# Shaping a minibinder for a beta-hydroxyacyl-ACP dehydratase

The target is a beta-hydroxyacyl-ACP dehydratase from Actinomycetes, an enzyme of a family involved in fatty acid synthesis.

Target sequence: MTLVDRVLEVVPGERIVAVKAVTGNEPWYARMPEDTPAEQLAYPPGLLIESWGQAAGILADLSHERPKGVLLLAGAADVEFHRPVLPGVLLKHRVRLVRFVRELVGFEGEILVDGEAVASIGQLTMAYRSDDVLRQSGPTGARSLPQESFADSRS

Starting binder, 87 residues: GIRFSFFFFLDEDGRIRISVPDNPEDLRLLKEFLEEAFDLFILSGDDSPHFRYIKRLLRAVDERNPNYSDFRVYYDFFERFFRRRRR

Here is the predicted structure of the unmutated complex.
């Protein structure tokens, strides 16, 4: 599902500005009764993050030789939502590339409506991962031995 | 405003490690955000690798008790990753 309508600016290796209109006829709102009260129409924070992350993914793909695989969310820090977003607005995603090393890429930025921040993203990290990893499934009751993680990649 | 952080990683064996602050509210918020994305992908008929990842994250959140001590490890790793951009 694409949540970026248009790219306004791209500076590879540095930043992207992209927009997404929040409209009353998009799939999220199509599930709701037509008489849903306006105060219940706030665009969900999870979709704000997803939309912003798609803009970040475009920036990553244009900024370096793309590693093989799918770009997946690996973490976020200092994500803050300042006010609700209602239908009828244009989201402006401002994404700055902070660091891109091997398969890891980090971003920061904001989501704006009419020049005012509705959300701030202090850190968002994504990783390129192989498609094959996504095909694996295991029962939740099967214990996985602890695996080396981000901590063991320190130098 | 509401401020939160979360970290997770899909290892090479396909296992998902999830870490949130030692705060039940942050896990609830993470679950809510993943459910919102999942619902959109269902409504749109999306069957991409990204949708499959969201499904796996939700299953991991529902079926695992996150190890809160690991949060410090992931937080410190990503803080160093971001700090190295400062010049």
């Amino acid at each position: 599902m694409t949540l970026v309508d248009r790219v306004l600016e791209v500076v590879p290796g540095e930043r992207i500005v992209a927009v997404k209109a929040v409209t009353g006829n998009e799939p999220w709102y199509a599930r709701m009764p037509e008489d849903t009260p306006a105060e219940q129409l706030a665009y969900p924070p999870g979709l704000l993050i997803e939309s912003w992350g798609q803009a970040a993914g475009i920036l990553a793909d244009l900024s370096h030789e793309r590693p093989k695989g799918v770009l997946l969310l690996a973490g976020a820090a200092d994500v803050e939502f300042h006010r609700p977003v209602l239908p009828g607005v244009l989201l402006k995603h401002r994404v700055r590339l902070v660091r891109f090393v091997r398969e890891l890429v980090g971003f920061e930025g904001e989501i704006l409506v009419d020049g005012e921040a509705v959300a701030s993203i202090g850190q968002l990290t994504m990783a390129y991962r192989s498609d094959d990893v996504l095909r694996q499934s295991g029962p939740t009751g099967a214990r996985s031995l602890p695996q080396e993680s981000f901590a063991d990649s320190r130098s | 405003g509401i401020r939160f952080s979360f970290f997770f990683f899909l290892d090479e064996d396909g296992r998902i490690r999830i870490s949130v602050p030692d705060n039940p509210e942050d896990l609830r918020l993470l679950k809510e955000f993943l459910e919102e994305a999942f619902d959109l992908f269902i409504l749109s008929g999306d069957d991409s690798p990204h949708f499959r990842y969201i499904k796996r994250l939700l299953r991991a959140v529902d079926e695992r008790n996150p190890n809160y001590s690991d949060f410090r490890v992931y937080y410190d790793f990503f803080e160093r990753f971001f700090r190295r951009r400062r010049r």

The site centers on a target strand running from Leu72 to Phe81, which pairs with the binder's first strand. The binder's first helix lies near target Met1, Trp28 and Pro44 to Leu47, its second near Val70 and Leu134, and its third across Val98 to Phe107.

All structures and binding changes here come from calculation, and none has been checked by measurement. Each design is made from, and compared with, the best so far, called the incumbent. Replacements always refer to binder residues.

## Design 1

What does Ser5Thr do in the first strand? Predicted binding is about the same, and the incumbent stays. Threonine keeps serine's packing against target Ala77 but loses its hydrogen bond to the backbone of Asp78.

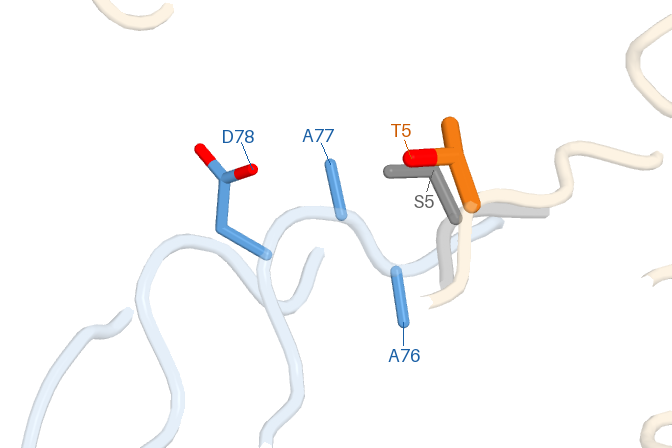
Ser5Thr beside target Ala76, Ala77 and Asp78, with the old side chain gray, the new one orange and the target blue. Only one of the repeated predictions is pictured each time, with dashes for its possible hydrogen bonds; the description keeps to bonds found in a majority of the models.

## Design 2

How does Arg80Tyr fare in the third helix? The calculation disfavors it, so it is dropped. Arginine only grazes target Arg99, and tyrosine finds no lasting partner. The binder shifts and its Phe81 loses target Leu104, suggesting an indirect cost.

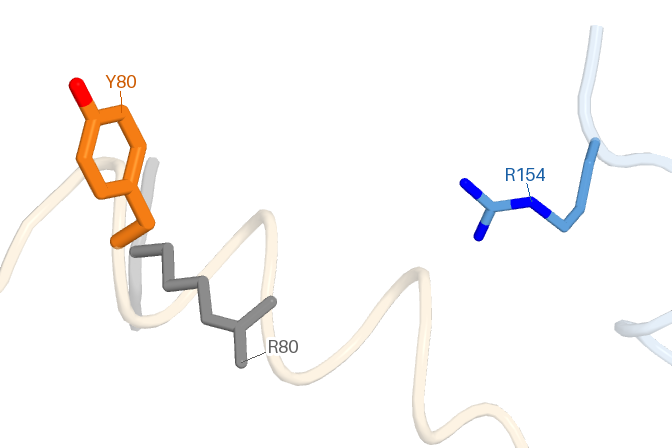
Arg80Tyr with target Arg154.

## Design 3

What happens when Arg3Leu, Leu43Asp, Glu63Phe and Tyr74Arg come together? The design is strongly disfavored by the calculation and is discarded. No reliable complex emerges. Arg3 can no longer form salt bridges with target Asp78 and Glu80, and a charge replaces the leucine packed against Pro27 and Arg31. The other two positions have little contact to lose, but no single cause is isolated.

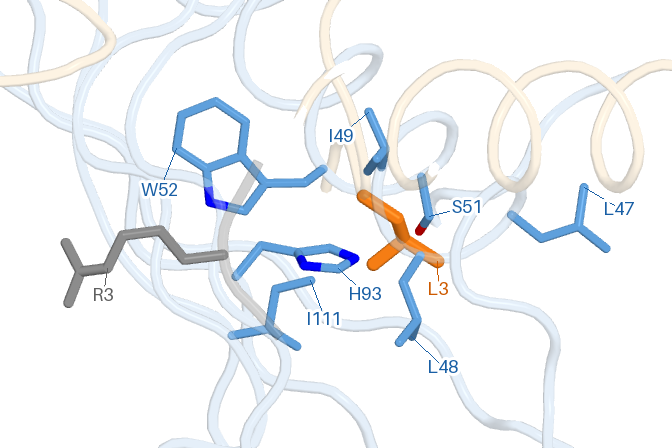
Arg3Leu overlaid on the incumbent's pose, near target Leu48, Ile49 and Trp52.

## Design 4

And Asp13His, His50Lys, Arg56Asn and Phe82Tyr? This set is predicted to bind far more weakly and is rejected, its placement uncertain. In the incumbent, Asp13 hardly reaches the target, His50 hydrogen-bonds to target Glu50, Arg56 bonds to the backbone of Val133 and Gln136, and Phe82 rests in a largely nonpolar patch. Disturbing any of these might contribute.

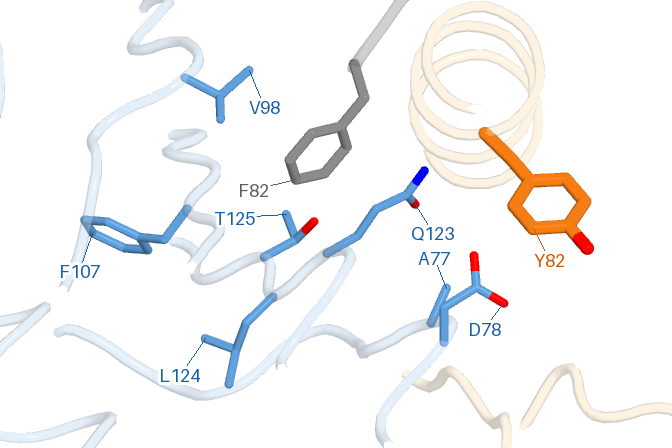
Phe82Tyr overlaid on the incumbent's pose, with target Val98, Phe107 and Gln123.

## Design 5

What does one added hydroxyl, Phe6Tyr, do to the first strand? The calculation strongly disfavors it, and phenylalanine stays. Phe6 packs against target Leu73 and Ala76 while pairing with the Ala76 backbone, whereas the tyrosine design has no dependable pose. This snug, nonpolar spot probably offers a polar group neither room nor a partner.

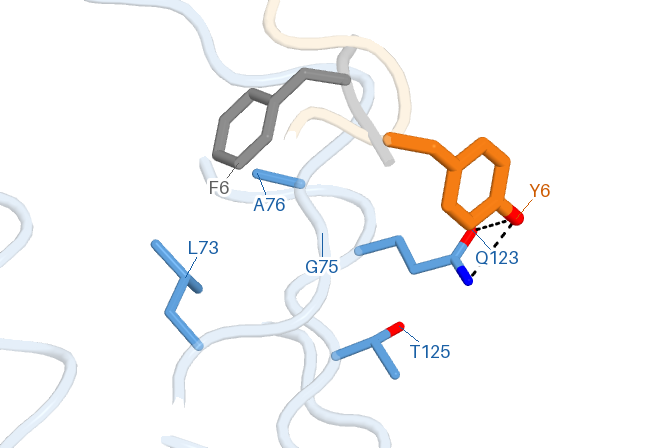
Phe6Tyr with target Leu73, Gly75 and Ala76.

## Design 6

How does Phe82Leu affect the third helix? The calculation is indifferent, so the incumbent remains. Leucine keeps target Val98, Gly106 and Gln123 but no longer reaches Phe107. An aromatic ring appears dispensable here.

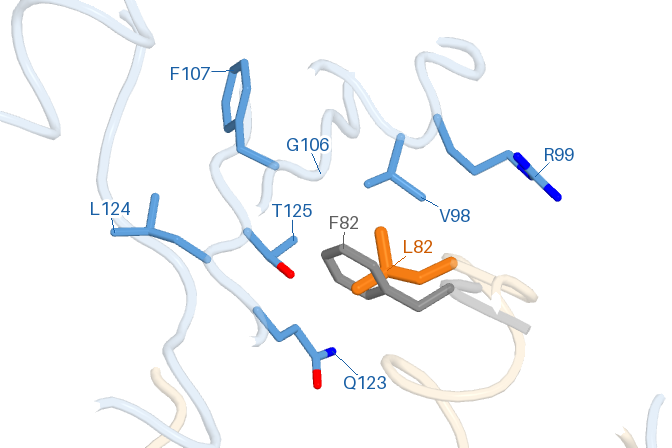
Phe82Leu with target Val98, Gly106, Phe107 and Gln123.

## Design 7

What about Phe82Met at the same position? It is predicted to bind more tightly and becomes the incumbent. Methionine keeps all of phenylalanine's partners, including target Phe107, and adds Thr125. Binder Tyr75 also settles against target Ala77. A long, flexible side chain may follow this surface better than a rigid ring or the shorter leucine.

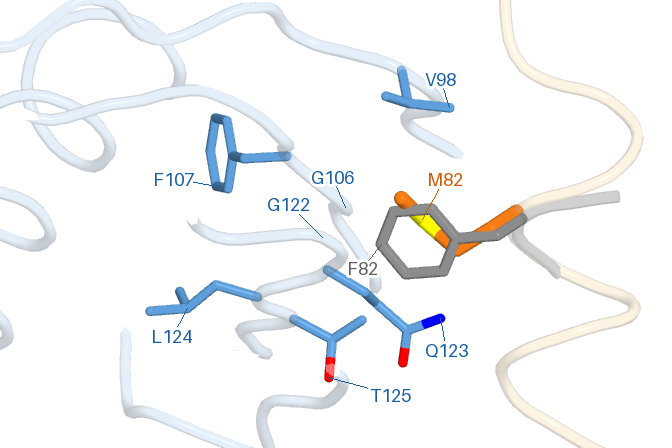
Phe82Met with target Val98, Phe107, Gln123 and Thr125.

## Design 8

How does the first strand respond to Phe4Ile? The calculation favors this replacement, and it is carried forward. In the incumbent, Phe4 holds target Val79 only through its backbone. Isoleucine keeps that bond, packs on Val79 and adds a backbone bond with Asp78, while binder Ile2 gains target Phe81. Beta-branched residues suit strands, which may explain the closer pairing.

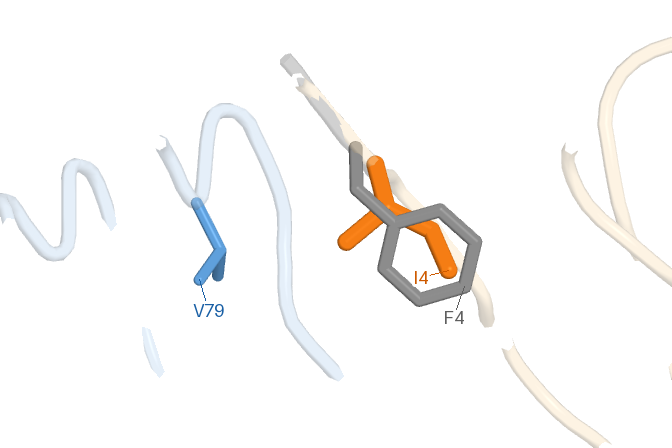
Phe4Ile beside target Val79.

## Design 9

What comes of Ser5His, Leu40Gln, Phe77Tyr and Phe78Leu? Together they are predicted to bind much more weakly and are set aside. His5 loses serine's bond to target Asp78. Polar Gln40 gives up packing on Leu3 and Trp28, though it bonds to the Trp28 backbone. Tyr77 gains packing on Leu104, and Leu78 loses Thr125. Binder Ile2 also unpairs from target Phe81, so the cost may be spread widely.

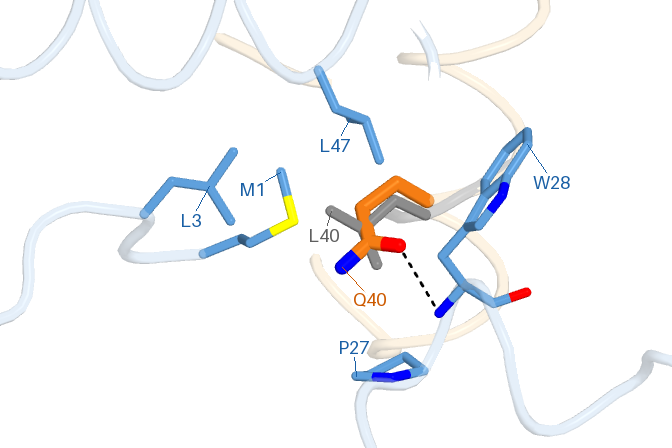
Leu40Gln with target Met1, Leu3, Trp28 and Leu47.

## Design 10

What follows from Ile16Pro in the second strand? It is heavily disfavored by the calculation and is not kept. Ile16 has no stable target contact, yet the new design cannot be placed with confidence. Proline lacks a backbone amide hydrogen and probably disrupts the binder's own sheet.

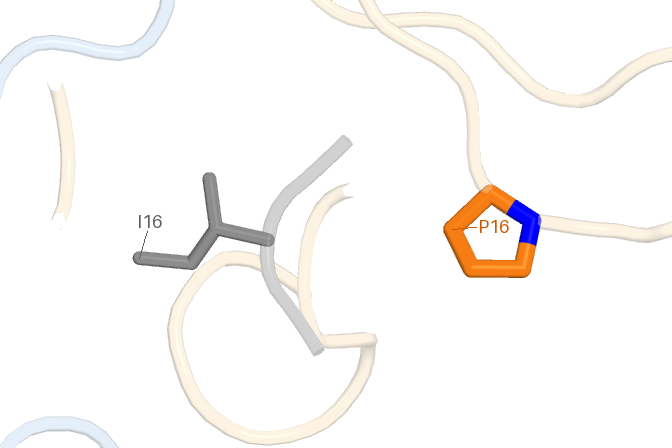
Ile16Pro overlaid on the incumbent's pose, with no target residue close enough to draw.

## Design 11

How do Phe6Gly, Phe33Tyr, Tyr75Ile and Phe78Leu fare as a group? Predicted binding is far weaker, and the incumbent holds. The model finds no convincing arrangement. Glycine removes the ring lying on target Leu73, Gly75 and Ala76, a plausible cause. However, the other replacements also alter residues that touch the target, at Pro45, Asp78 and Thr125 among others, so the blame cannot be assigned.

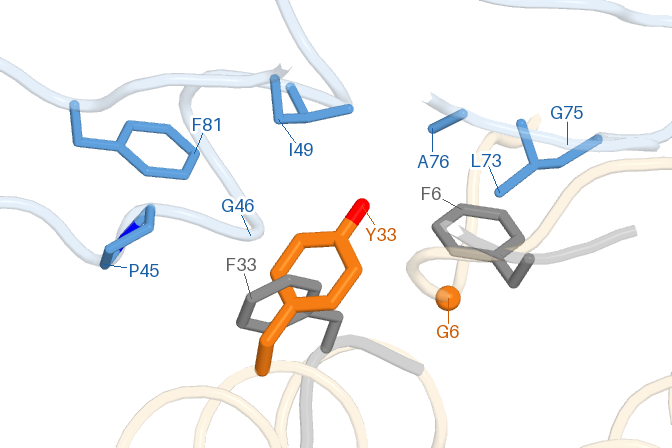
Phe33Tyr and Phe6Gly with target Pro45, Phe81, Leu73 and Ala76.

## Design 12

What does Glu36Gly do in the first helix? The calculation strongly disfavors it, and glutamate stays. Glu36 packs against target Trp28, Pro44 and Gly46 and hydrogen-bonds to the Gly46 backbone. Glycine merely brushes Trp28 and Leu47, and binder Phe33 loses target Phe81. An empty space and a floppier helix are both likely costs.

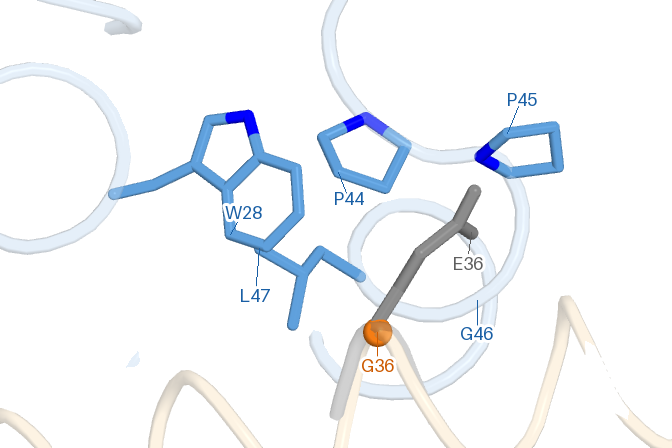
Glu36Gly with target Trp28, Pro44, Gly46 and Leu47.

## Design 13

What about Arg84Lys in the tail? Predicted binding is essentially unchanged, and the replacement is not adopted. Lysine packs against target Arg99, which arginine only skims, but the charge stays positive and the extra contact brings no evident benefit.

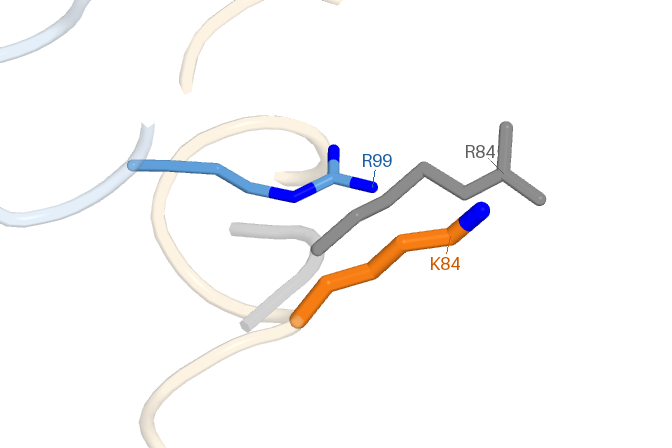
Arg84Lys beside target Arg99.

## Design 14

What results from Ser5Thr, Phe8Ile, Glu36Thr and Phe41Tyr? The combination is predicted to bind more tightly and takes over as incumbent. Thr5 keeps serine's contacts this time. Ile8 retains target Leu73 and its backbone pairing with Ala74, and now packs on Ala74 too. Thr36 keeps Trp28 and Pro44, trading Gly46 for Leu47, while Tyr41 keeps Met1 but loses Glu50.

No single replacement can claim the gain. Still, the comparison with glycine suggests that position 36 benefits from a side chain that packs, even without glutamate's hydrogen bond.

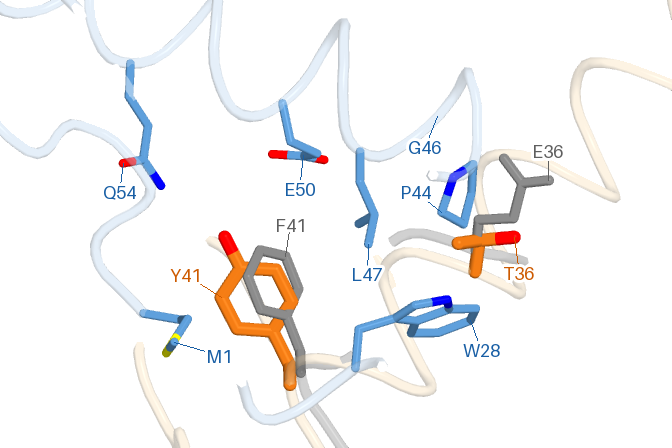
Glu36Thr and Phe41Tyr with target Met1, Trp28, Pro44, Leu47 and Glu50.

## Design 15

How does the first strand take Phe6Lys? The design is predicted to bind far more weakly and is dropped. Phenylalanine's packing on target Leu73, Gly75 and Ala76 gives way to an unresolved pose. Burying a charge there is probably costly, consistent with the tyrosine result.

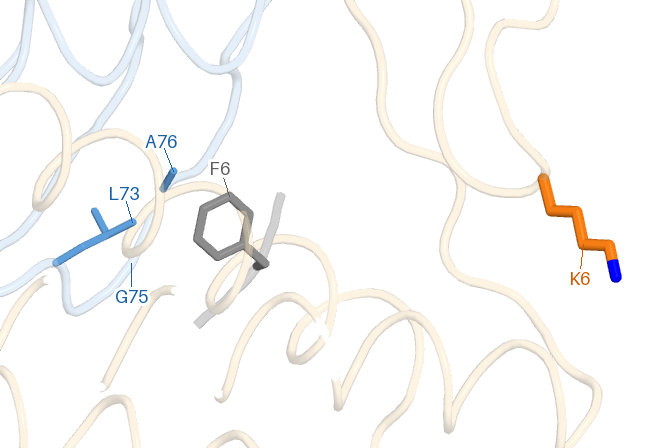
Phe6Lys overlaid on the incumbent's pose, with target Leu73, Gly75 and Ala76.

## Design 16

What do Pro49Glu, Tyr53Phe, Tyr75Arg and Phe81Leu do together? The calculation strongly disfavors them, leaving the incumbent in place. No trustworthy complex is modelled. Pro49 ordinarily rests on target Val70, and Tyr75 is barely engaged. Phenylalanine lacks the hydroxyl with which Tyr53 probably bonds to the Leu73 backbone, and leucine may cover less of the Arg99 to Val105 stretch than binder Phe81. These effects cannot be separated.

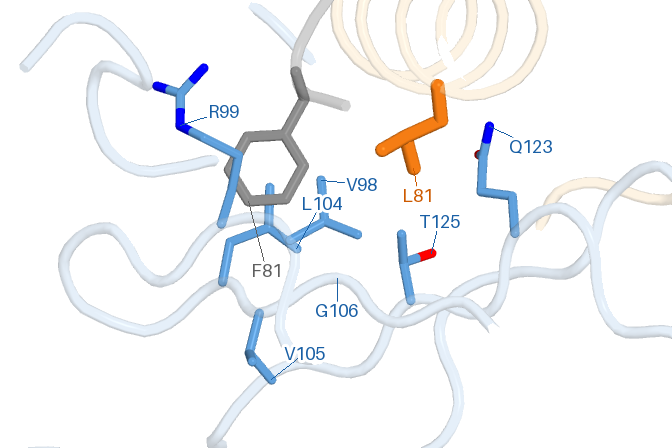
Phe81Leu overlaid on the incumbent's pose, with target Arg99, Leu104, Val105 and Thr125.

## Design 17

How does Phe33Ile fare in the first helix? It is predicted to bind more weakly, so phenylalanine remains. The ring spans target Pro45, Gly46 and Phe81, whereas isoleucine reaches only Gly46. Binder Ile2 loses target Phe81 as well. Being nonpolar seems insufficient here without the ring's reach.

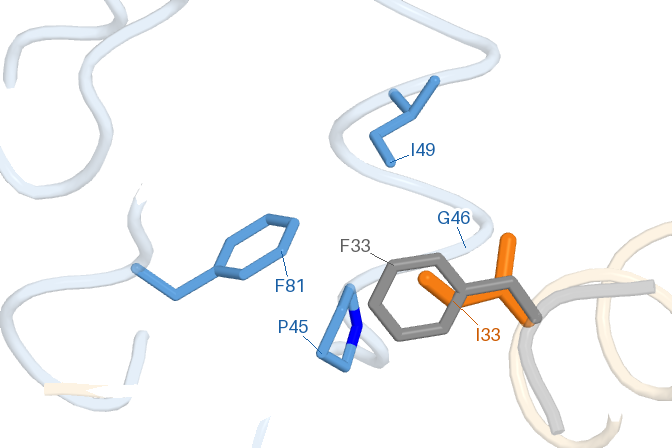
Phe33Ile with target Pro45, Gly46, Ile49 and Phe81.

## Design 18

What is the effect of Ile4Tyr, Pro49Lys, Glu79Tyr and Met82Val? The set is strongly disfavored by the calculation and is not retained. Tyr4 adds packing on target Phe81, Lys49 forms a salt bridge with Asp131, and Tyr79 removes a negative charge near Asp78. However, Val82 loses Phe107, binder Ile2 unpairs from target Phe81, and Phe6 loses Leu73. Disturbance along the strand may outweigh the new contacts.

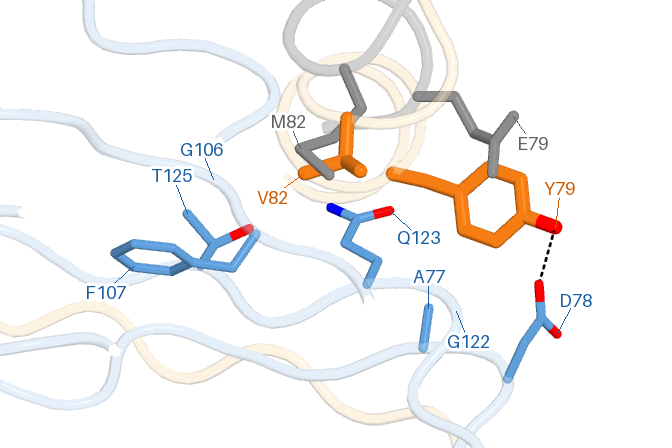
Met82Val and Glu79Tyr with target Asp78, Gly106, Phe107 and Gln123.

## What the predictions favor

The best overall is design 14, predicted to bind far more tightly than the start. It carries Phe4Ile, Ser5Thr, Phe8Ile, Glu36Thr, Phe41Tyr and Phe82Met.

Final sequence: GIRITFFIFLDEDGRIRISVPDNPEDLRLLKEFLETAFDLYILSGDDSPHFRYIKRLLRAVDERNPNYSDFRVYYDFFERFMRRRRR

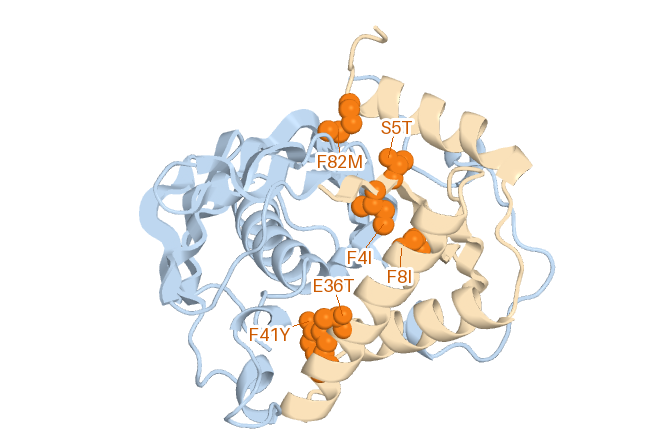
The final complex, with the target pale blue, the binder pale orange and side chains that differ from the start as orange spheres.

The predictions favor a binder strand paired with the target's backbone from Ala74 to Phe81, through binder positions 2, 4, 6 and 8. Isoleucine suits position 4 and is compatible with position 8. Position 6 is best left as phenylalanine, against target Leu73, Gly75 and Ala76.

In the helices, they favor a broad ring at 33 to reach target Pro45 and Phe81, a side chain at 36 that packs on Trp28 and Pro44, and flexible, nonpolar methionine at 82 against Val98 and Phe107. Binder Leu40, Tyr53 and Phe81 also pack extensively, while Arg3 and His50 meet acidic target residues, although these positions change only in groups.

The calculations argue against a hydroxyl or charge at position 6, glycine at 36, trimming the ring at 33, and proline at 16 or tyrosine at 80, even though those last two positions scarcely meet the target.